Designing a nanobody against a DUF3343 domain

The chemical problem at this site is a mixed surface: mostly helical, with aliphatic side chains lying among charged and hydroxyl-bearing ones. A binder has to cover the greasy parts without stranding polar groups away from water. The target is a DUF3343 domain-containing protein from Dethiosulfovibrio, possibly just one domain of it, and the binder is a 120-residue nanobody.

Target sequence: MSEKAYALFQTQSDAQRLHRVLREREISHDVSPTPRDLSRSCGMALRFSITEVTAVSRIAESIKVPIEIAKSPDPPRLGKSSSINVPV

Starting nanobody: QVQLQESGGGLVQPGGSLRLSCAASGSTSGFLQMGWYRQTPGNQRELVATIYDNGITKYADSLKGRFTISRENAENTVYLQMNSLKPEDTAIYYCKYRKLEPGAGIANYWGQGTQVTVSS

Computed backbone of the complex, before any changes:
Amino acid sequence: MSEKAYALFQTQSDAQRLHRVLREREISHDVSPTPRDLSRSCGMALRFSITEVTAVSRIAESIKVPIEIAKSPDPPRLGKSSSINVPV
Amino acid sequence: QVQLQESGGGLVQPGGSLRLSCAASGSTSGFLQMGWYRQTPGNQRELVATIYDNGITKYADSLKGRFTISRENAENTVYLQMNSLKPEDTAIYYCKYRKLEPGAGIANYWGQGTQVTVSS
């Protein structure tokens, strides 16, 4: 299993913009809840292999979407079930 | 455009070794990944080994331990060291180069291939 990275966003709109572009460019990733409880307005993150960090970061830069990269080994399973569409 | 030149293929006996080289030239900025794929007649290309811009390597499970991919530091050349070769390794080996293009596009480039034949 490869290590995972997360792109974290200031807004859900930014997350959705990058998500769309990554899908159009066929960059493998998942929509994921933000892995930690950070003080952010949006809990939407993008999760991808650490091997894609450069591609994702450069694409985000080119479309002017600010991101923060969080790198960690596969996060522990917490057993908590949550919907991706948590009420905004 | 990226041009890829593979070399190092040939005929070798079972148990032998070969080292493949792939040199990339042209518009090589935006490097993401280089690797080797192989193909036998009538089949799709299959991954052999790949190395990413951050140095992580990945191998096809069936080849793990016999083949080693490496990349020269700050260079556009990758090598595939192939040890303990078996007849089933006979294939055309293709180099692949993946890069980020201007405007956030992803491009993949392929070499013309080098034949590896493992036969007594």

Every structure and outcome here is inferred from a computed model, not measured. Residues are numbered sequentially along each chain, not by an antibody scheme. Each variant is compared with the parent, the best design up to that point, and all edits are in the binder.

1. Q: Binder Leu32, in CDR1, rests against target Thr54 and Ala55. What is the verdict on L32I: tighter, looser or the same binding?

A: Looser, by prediction, and the parent stays. The variant has no reliable placement on the target. Isoleucine is as large and greasy as leucine but branches nearer the backbone, so shape probably matters here.

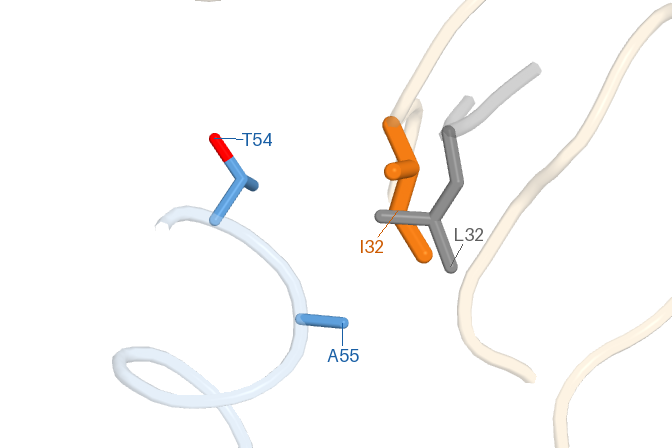
L32I beside target Thr54 and Ala55, with the old side chain gray, the new one orange and target residues blue. Only one of the repeated predictions is pictured each time, with dashes for its possible hydrogen bonds; the text counts only contacts that most of the models share.

2. Q: L32V puts a smaller side chain at the same contact with target Thr54 and Ala55. Is that a good or bad idea for binding?

A: A bad idea: predicted binding drops, so Leu32 remains. Again the docking is uncertain. Valine shares isoleucine's early branch, and both may fail to fill the space that leucine's forked tip occupies.

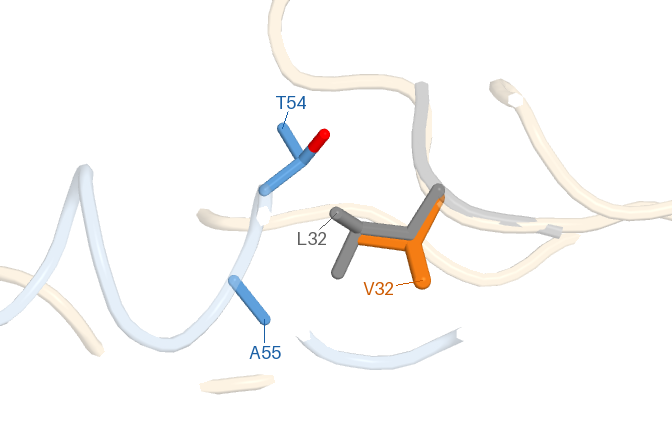
L32V laid onto the parent's pose, near target Thr54 and Ala55.

3. Q: Binder Tyr52, in CDR2, lies against target Thr51. If we introduce Y52S, should we expect an improvement?

A: No, expect a decline, and the parent keeps Tyr52. No dependable complex emerges. Serine retains a hydroxyl but lacks the ring, suggesting that the ring's broad face is what suits the threonine.

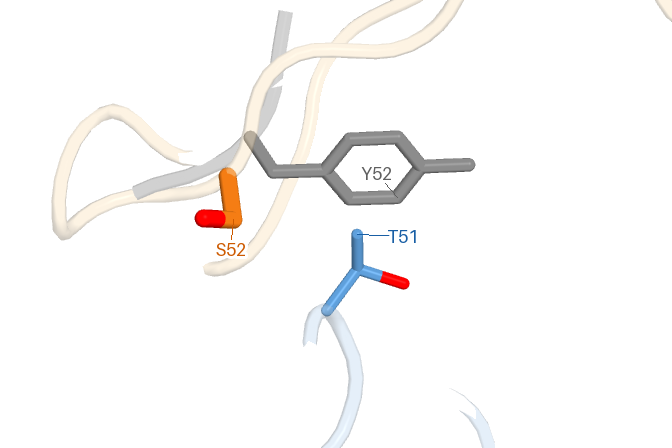
Y52S next to target Thr51.

4. Q: Binder Leu100, in CDR3, packs against target Arg58 and Ile59. Does L100F make binding tighter, looser or no different?

A: Tighter, in the model, and this variant becomes the parent. Phe100 keeps both contacts and reaches target Ser62, while binder Ile106 now meets target Ile59. The larger ring likely covers more of the helix, including the nonpolar stem of the arginine.

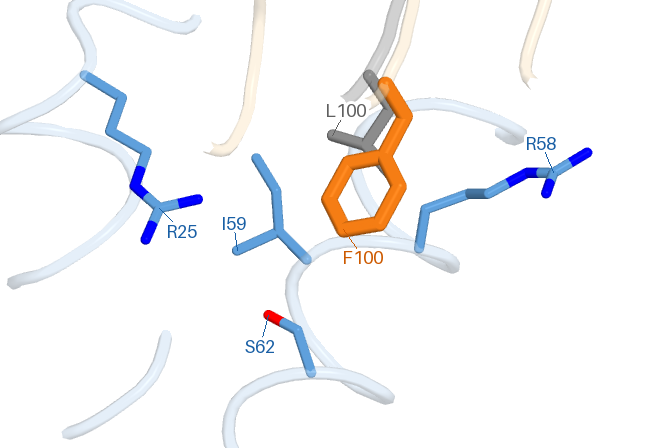
L100F among target Arg25, Arg58, Ile59 and Ser62.

5. Q: Binder Ala104, in CDR3, has no consistent target contact in this parent. Is A104V a good or bad idea?

A: Neither, really. Predicted binding holds about steady, and the edit is not kept. Val104 only grazes target Arg25, so its extra methyl groups seem to find little to cover.

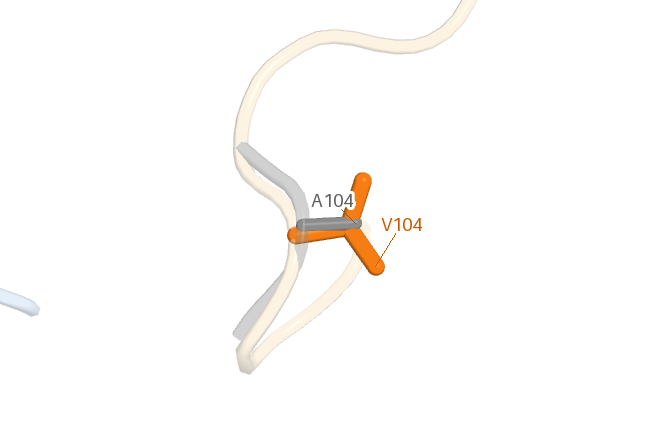
A104V, with no target residue close enough to be drawn.

6. Q: Binder Gly103, also in CDR3, makes no lasting contact with the target. Should we expect G103P to improve the binder?

A: Yes, improvement is expected, and Pro103 joins the parent. The proline merely brushes target Arg25 and Ser62, but the backbone of binder Ala104 gains a hydrogen bond to Ser62. Proline restricts the backbone where glycine frees it, so it may hold the loop in a useful shape.

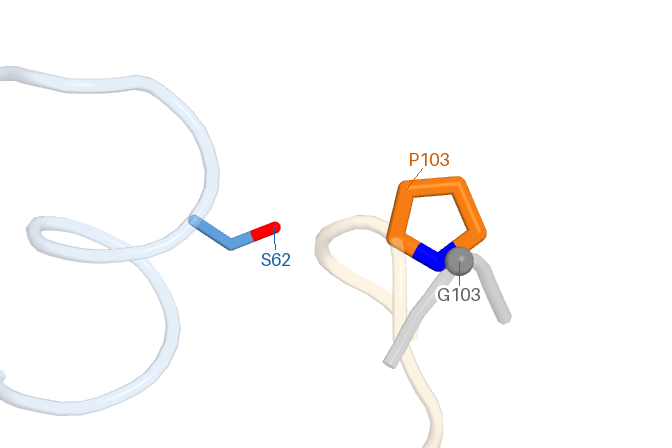
G103P near target Ser62.

7. Q: Binder Asp53, in CDR2, hydrogen-bonds to target Thr54 and packs against it. What is the verdict on D53N: tighter, looser or the same?

A: Much looser, as computed, so Asp53 stays. The model cannot place the variant with confidence. Asparagine has nearly the same shape but no charge, and swaps an acceptor oxygen for a donor group. The threonine hydroxyl plausibly needs the stronger acceptor that a carboxylate offers.

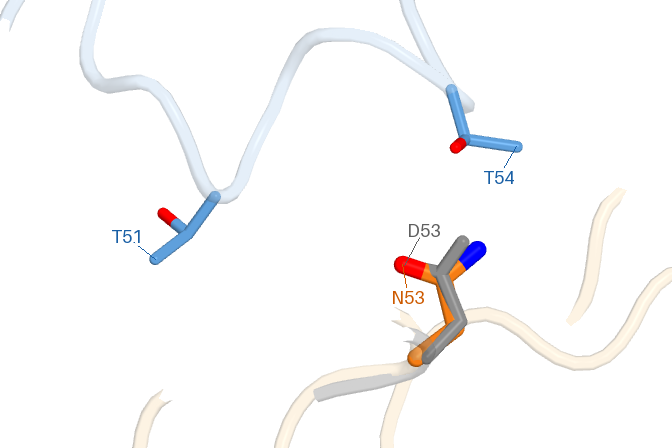
D53N laid onto the parent's pose, beside target Thr51 and Thr54.

8. Q: Binder Gln33, in CDR1, has no steady contact. In CDR3, the Ala104 backbone hydrogen-bonds to target Arg25 and Ser62, and Gly105 skims Arg25. Are Q33N, A104V and G105F together a good or bad idea?

A: A good idea: predicted affinity rises, and all three enter the parent. Val104 packs against target Val21 and Phe105 against Arg25, while Asn33 stays out of contact. The backbone bond to Ser62 now comes from binder Pro103, and binder Ile106 loses target Ile59. Added nonpolar coverage may explain the gain, but no single edit can take the credit, and A104V alone was neutral in an earlier parent.

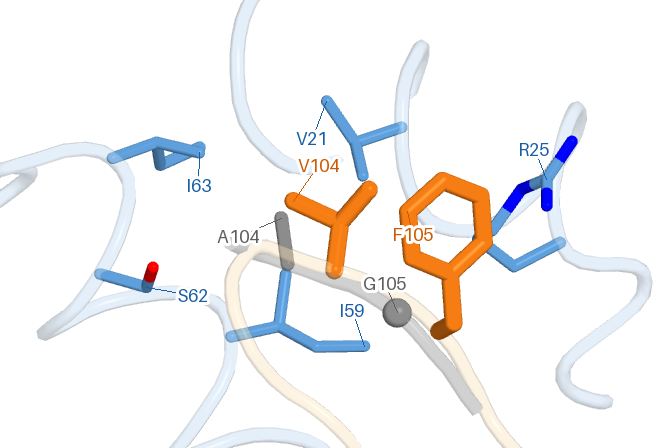
A104V and G105F by target Val21, Arg25, Ile59, Ser62 and Ile63.

9. Q: Binder Phe100 sits against target Arg58 and Ile59. If we introduce F100I, should we expect better binding?

A: No, a decline is expected, and Phe100 is retained. Ile100 touches the same residues, and binder Val104 even gains target Ile59, so the contacts alone do not explain the drop. Since leucine also trails phenylalanine, a broad, flat ring probably fits better than an aliphatic chain.

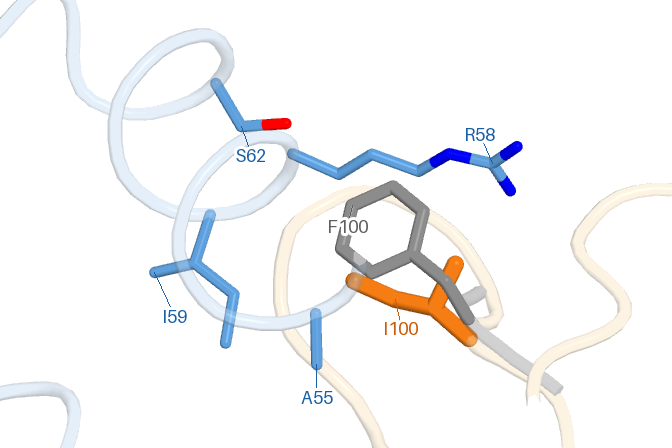
F100I among target Ala55, Arg58, Ile59 and Ser62.

10. Q: Binder Ala107, in CDR3, has no regular contact with the target. Is binding tighter, looser or the same with A107P?

A: Tighter, according to the prediction, and this variant is the new parent. Pro107 has no steady contact either, but its neighbor Ile106 regains target Ile59. The benefit is likely indirect, with a stiffer backbone positioning the residue next door.

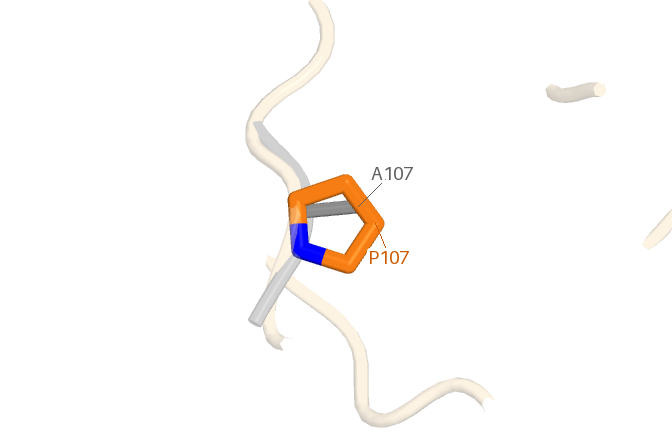
A107P, with the old binder laid onto the new pose and no target residue close enough to be drawn.

11. Q: Binder Asn54, in CDR2, only lightly touches target Ile50 in this parent. Is N54D a good or bad idea for binding?

A: A bad idea, since modelled binding falls, and Asn54 stays. Asp54 makes no steady contact, and binder Ile56 loses its hold on target Thr51. A second negative charge beside binder Asp53, close to a nonpolar target residue, may unsettle the loop.

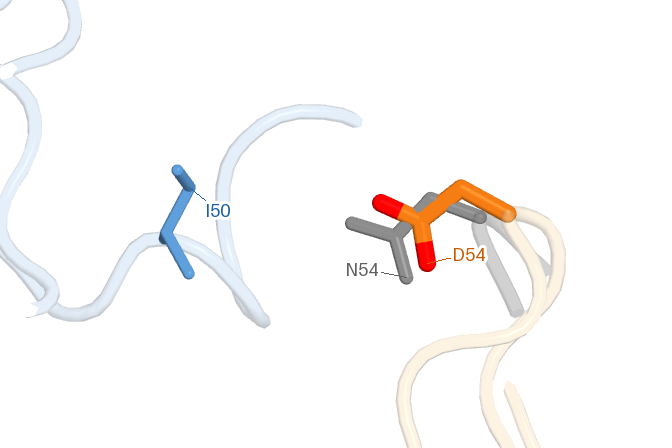
N54D near target Ile50.

12. Q: Binder Asn33 has no steady contact, the Pro103 backbone hydrogen-bonds to target Ser62, and Val104 packs against target Val21 and Arg25. Should we expect N33E, P103G and V104G together to help?

A: No, expect a steep decline, and the parent is unchanged. The binder shifts on the target. Gly103 just grazes Arg25, Gly104 offers it a backbone hydrogen bond, and Glu33 finds no steady partner. A floppier loop with less nonpolar surface is a plausible cause, consistent with the earlier gain from G103P, though the new charge could also contribute.

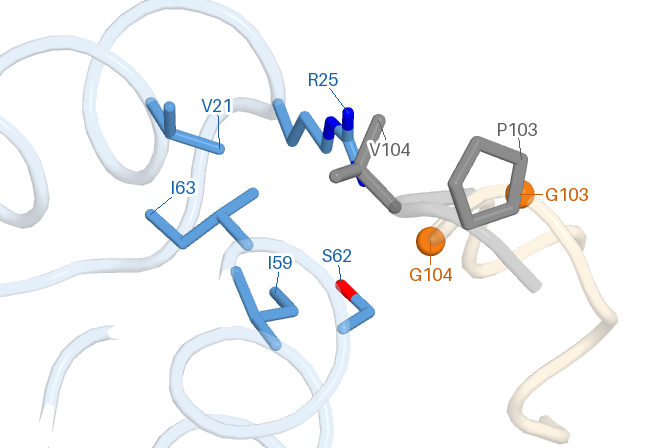
P103G and V104G by target Val21, Arg25, Ile59, Ser62 and Ile63.

13. Q: Binder Tyr52 lies on target Thr51, binder Asp53 hydrogen-bonds to target Thr54, and binder Arg98, in CDR3, forms a salt bridge with target Glu52. What is the verdict on Y52E, D53N and R98E together: tighter, looser or the same?

A: Far looser, by prediction, and none is kept. No trustworthy pose is found. The edits remove a ring, neutralize a carboxylate and set a negative charge opposite target Glu52. Each could hurt, but D53N alone has already caused a large predicted loss, so the others cannot be judged separately.

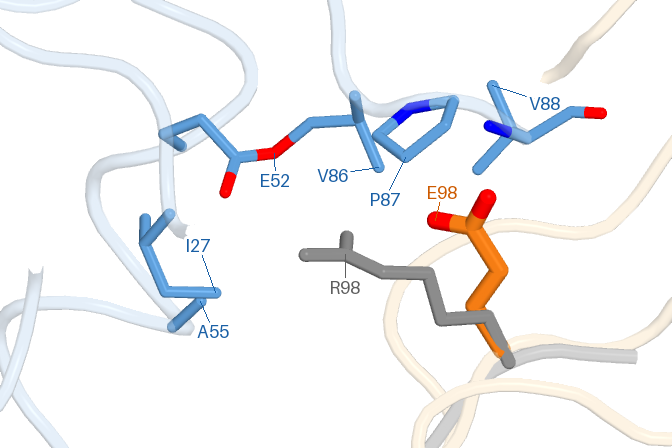
R98E laid onto the parent's pose, near target Ile27, Glu52, Ala55 and Val86 to Val88.

14. Q: Binder Asp53 still hydrogen-bonds to and packs against target Thr54. With CDR3 further remodelled since variant 7, is D53N alone a good or bad idea?

A: A bad idea: predicted binding drops sharply, and the parent stands. The placement is again unreliable. The gains in CDR3 apparently cannot make up for losing this carboxylate.

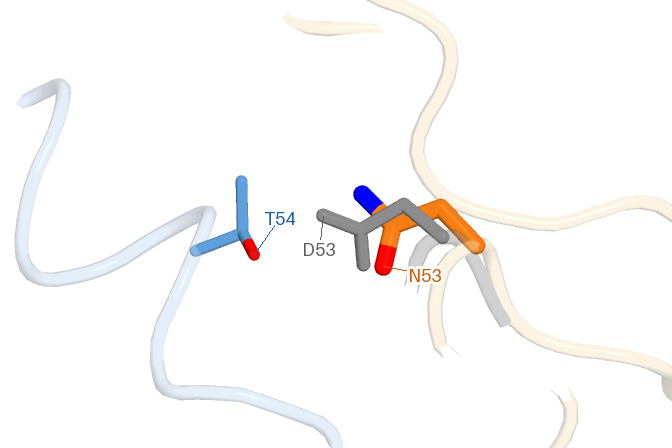
D53N beside target Thr54.

15. Q: Binder Arg98 pairs with target Glu52 in a salt bridge. If we introduce R98H, should we expect an improvement?

A: No, expect a large decline, so Arg98 remains. The model settles on no convincing complex. Histidine is shorter and mostly uncharged at neutral pH, so it probably supplies neither the reach nor the charge that the glutamate calls for.

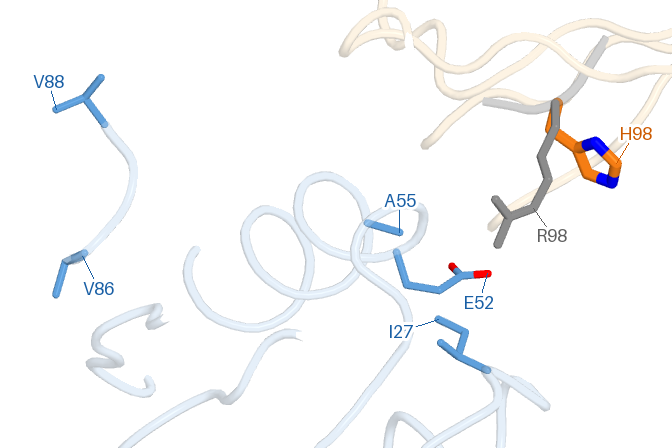
R98H near target Ile27, Glu52, Ala55, Val86 and Val88.

16. Q: Binder Thr50, in CDR2, has no steady contact, Tyr52 rests on target Thr51, and Val104 on target Val21 and Arg25. Do T50L, Y52N and V104I together make binding tighter, looser or the same?

A: Much looser, in the model, and all three are discarded. The variant has no well-defined docking. Losing the tyrosine ring is a reasonable suspect, given Y52S, but added bulk at binder position 50 or 104 might also interfere.

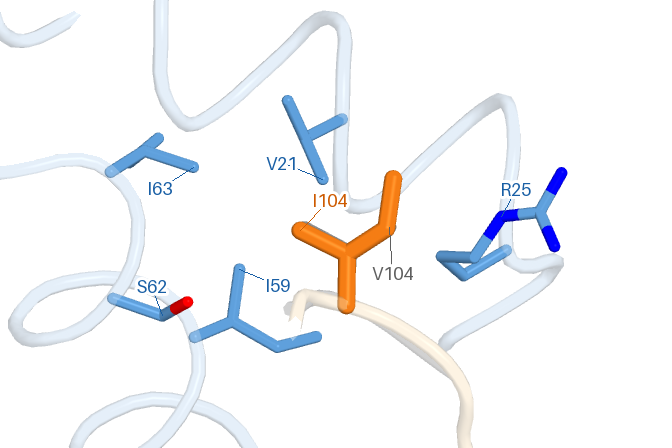
V104I by target Val21, Arg25, Ile59, Ser62 and Ile63.

17. Q: Binder Leu32 contacts target Thr54 and Ala55, Tyr52 contacts target Thr51, and Ile106 contacts target Ile27 and Ile59. Are L32G, Y52A and I106V together a good or bad idea?

A: A bad idea: computed binding falls steeply, and the parent is retained. Its pose is not confidently reproduced in the variant. All three edits shrink packing side chains, which likely leaves gaps. Positions 32 and 52 are already sensitive to single edits, while the share due to I106V is unknown.

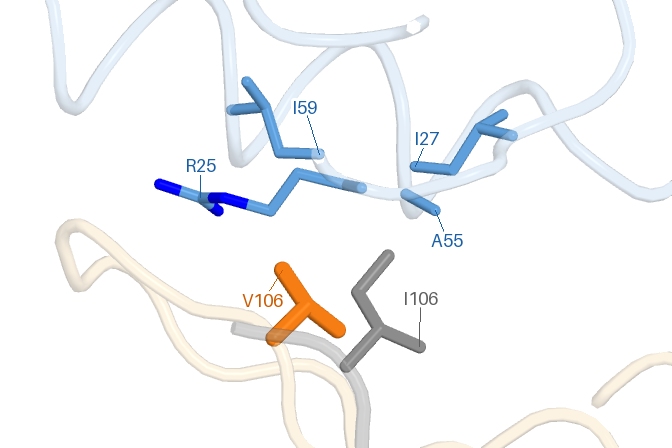
I106V among target Arg25, Ile27, Ala55 and Ile59.

The best design overall is variant 10, carrying Q33N, L100F, G103P, A104V, G105F and A107P. It is predicted to bind far better than the starting nanobody, and its modelled interface is confident.

Final nanobody: QVQLQESGGGLVQPGGSLRLSCAASGSTSGFLNMGWYRQTPGNQRELVATIYDNGITKYADSLKGRFTISRENAENTVYLQMNSLKPEDTAIYYCKYRKFEPPVFIPNYWGQGTQVTVSS

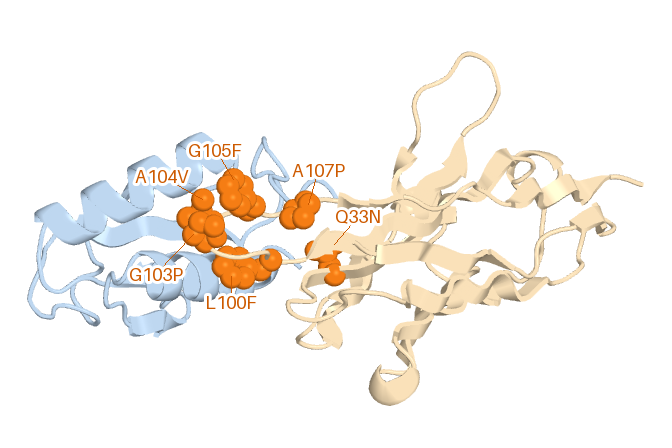
The whole final complex, with the target pale blue, the binder pale orange and side chains that differ from the start as orange spheres.

What does this target want from a binder? The predictions favor two charged anchors: aspartate at binder position 53 for target Thr54, and arginine at 98 for target Glu52. Around them, they favor leucine at 32 against target Thr54 and Ala55, and tyrosine at 52 against target Thr51, which binder Ile56 also touches.

In CDR3, they favor an aromatic ring at 100 over target Arg58 and Ile59, and prolines at 103 and 107, which probably steady the loop. Binder Ile106 covers target Ile27 and Ile59, and Val104 and Phe105 cover target Val21 and Arg25, though the individual worth of these three is not established.

The predictions argue against neutralizing either anchor, putting an early-branching side chain at 32, removing the ring at 52 or 100, adding a negative charge at 54, or returning the CDR3 tip to glycine. Even swaps that look conservative, such as leucine to isoleucine or aspartate to asparagine, are predicted to be costly at this site.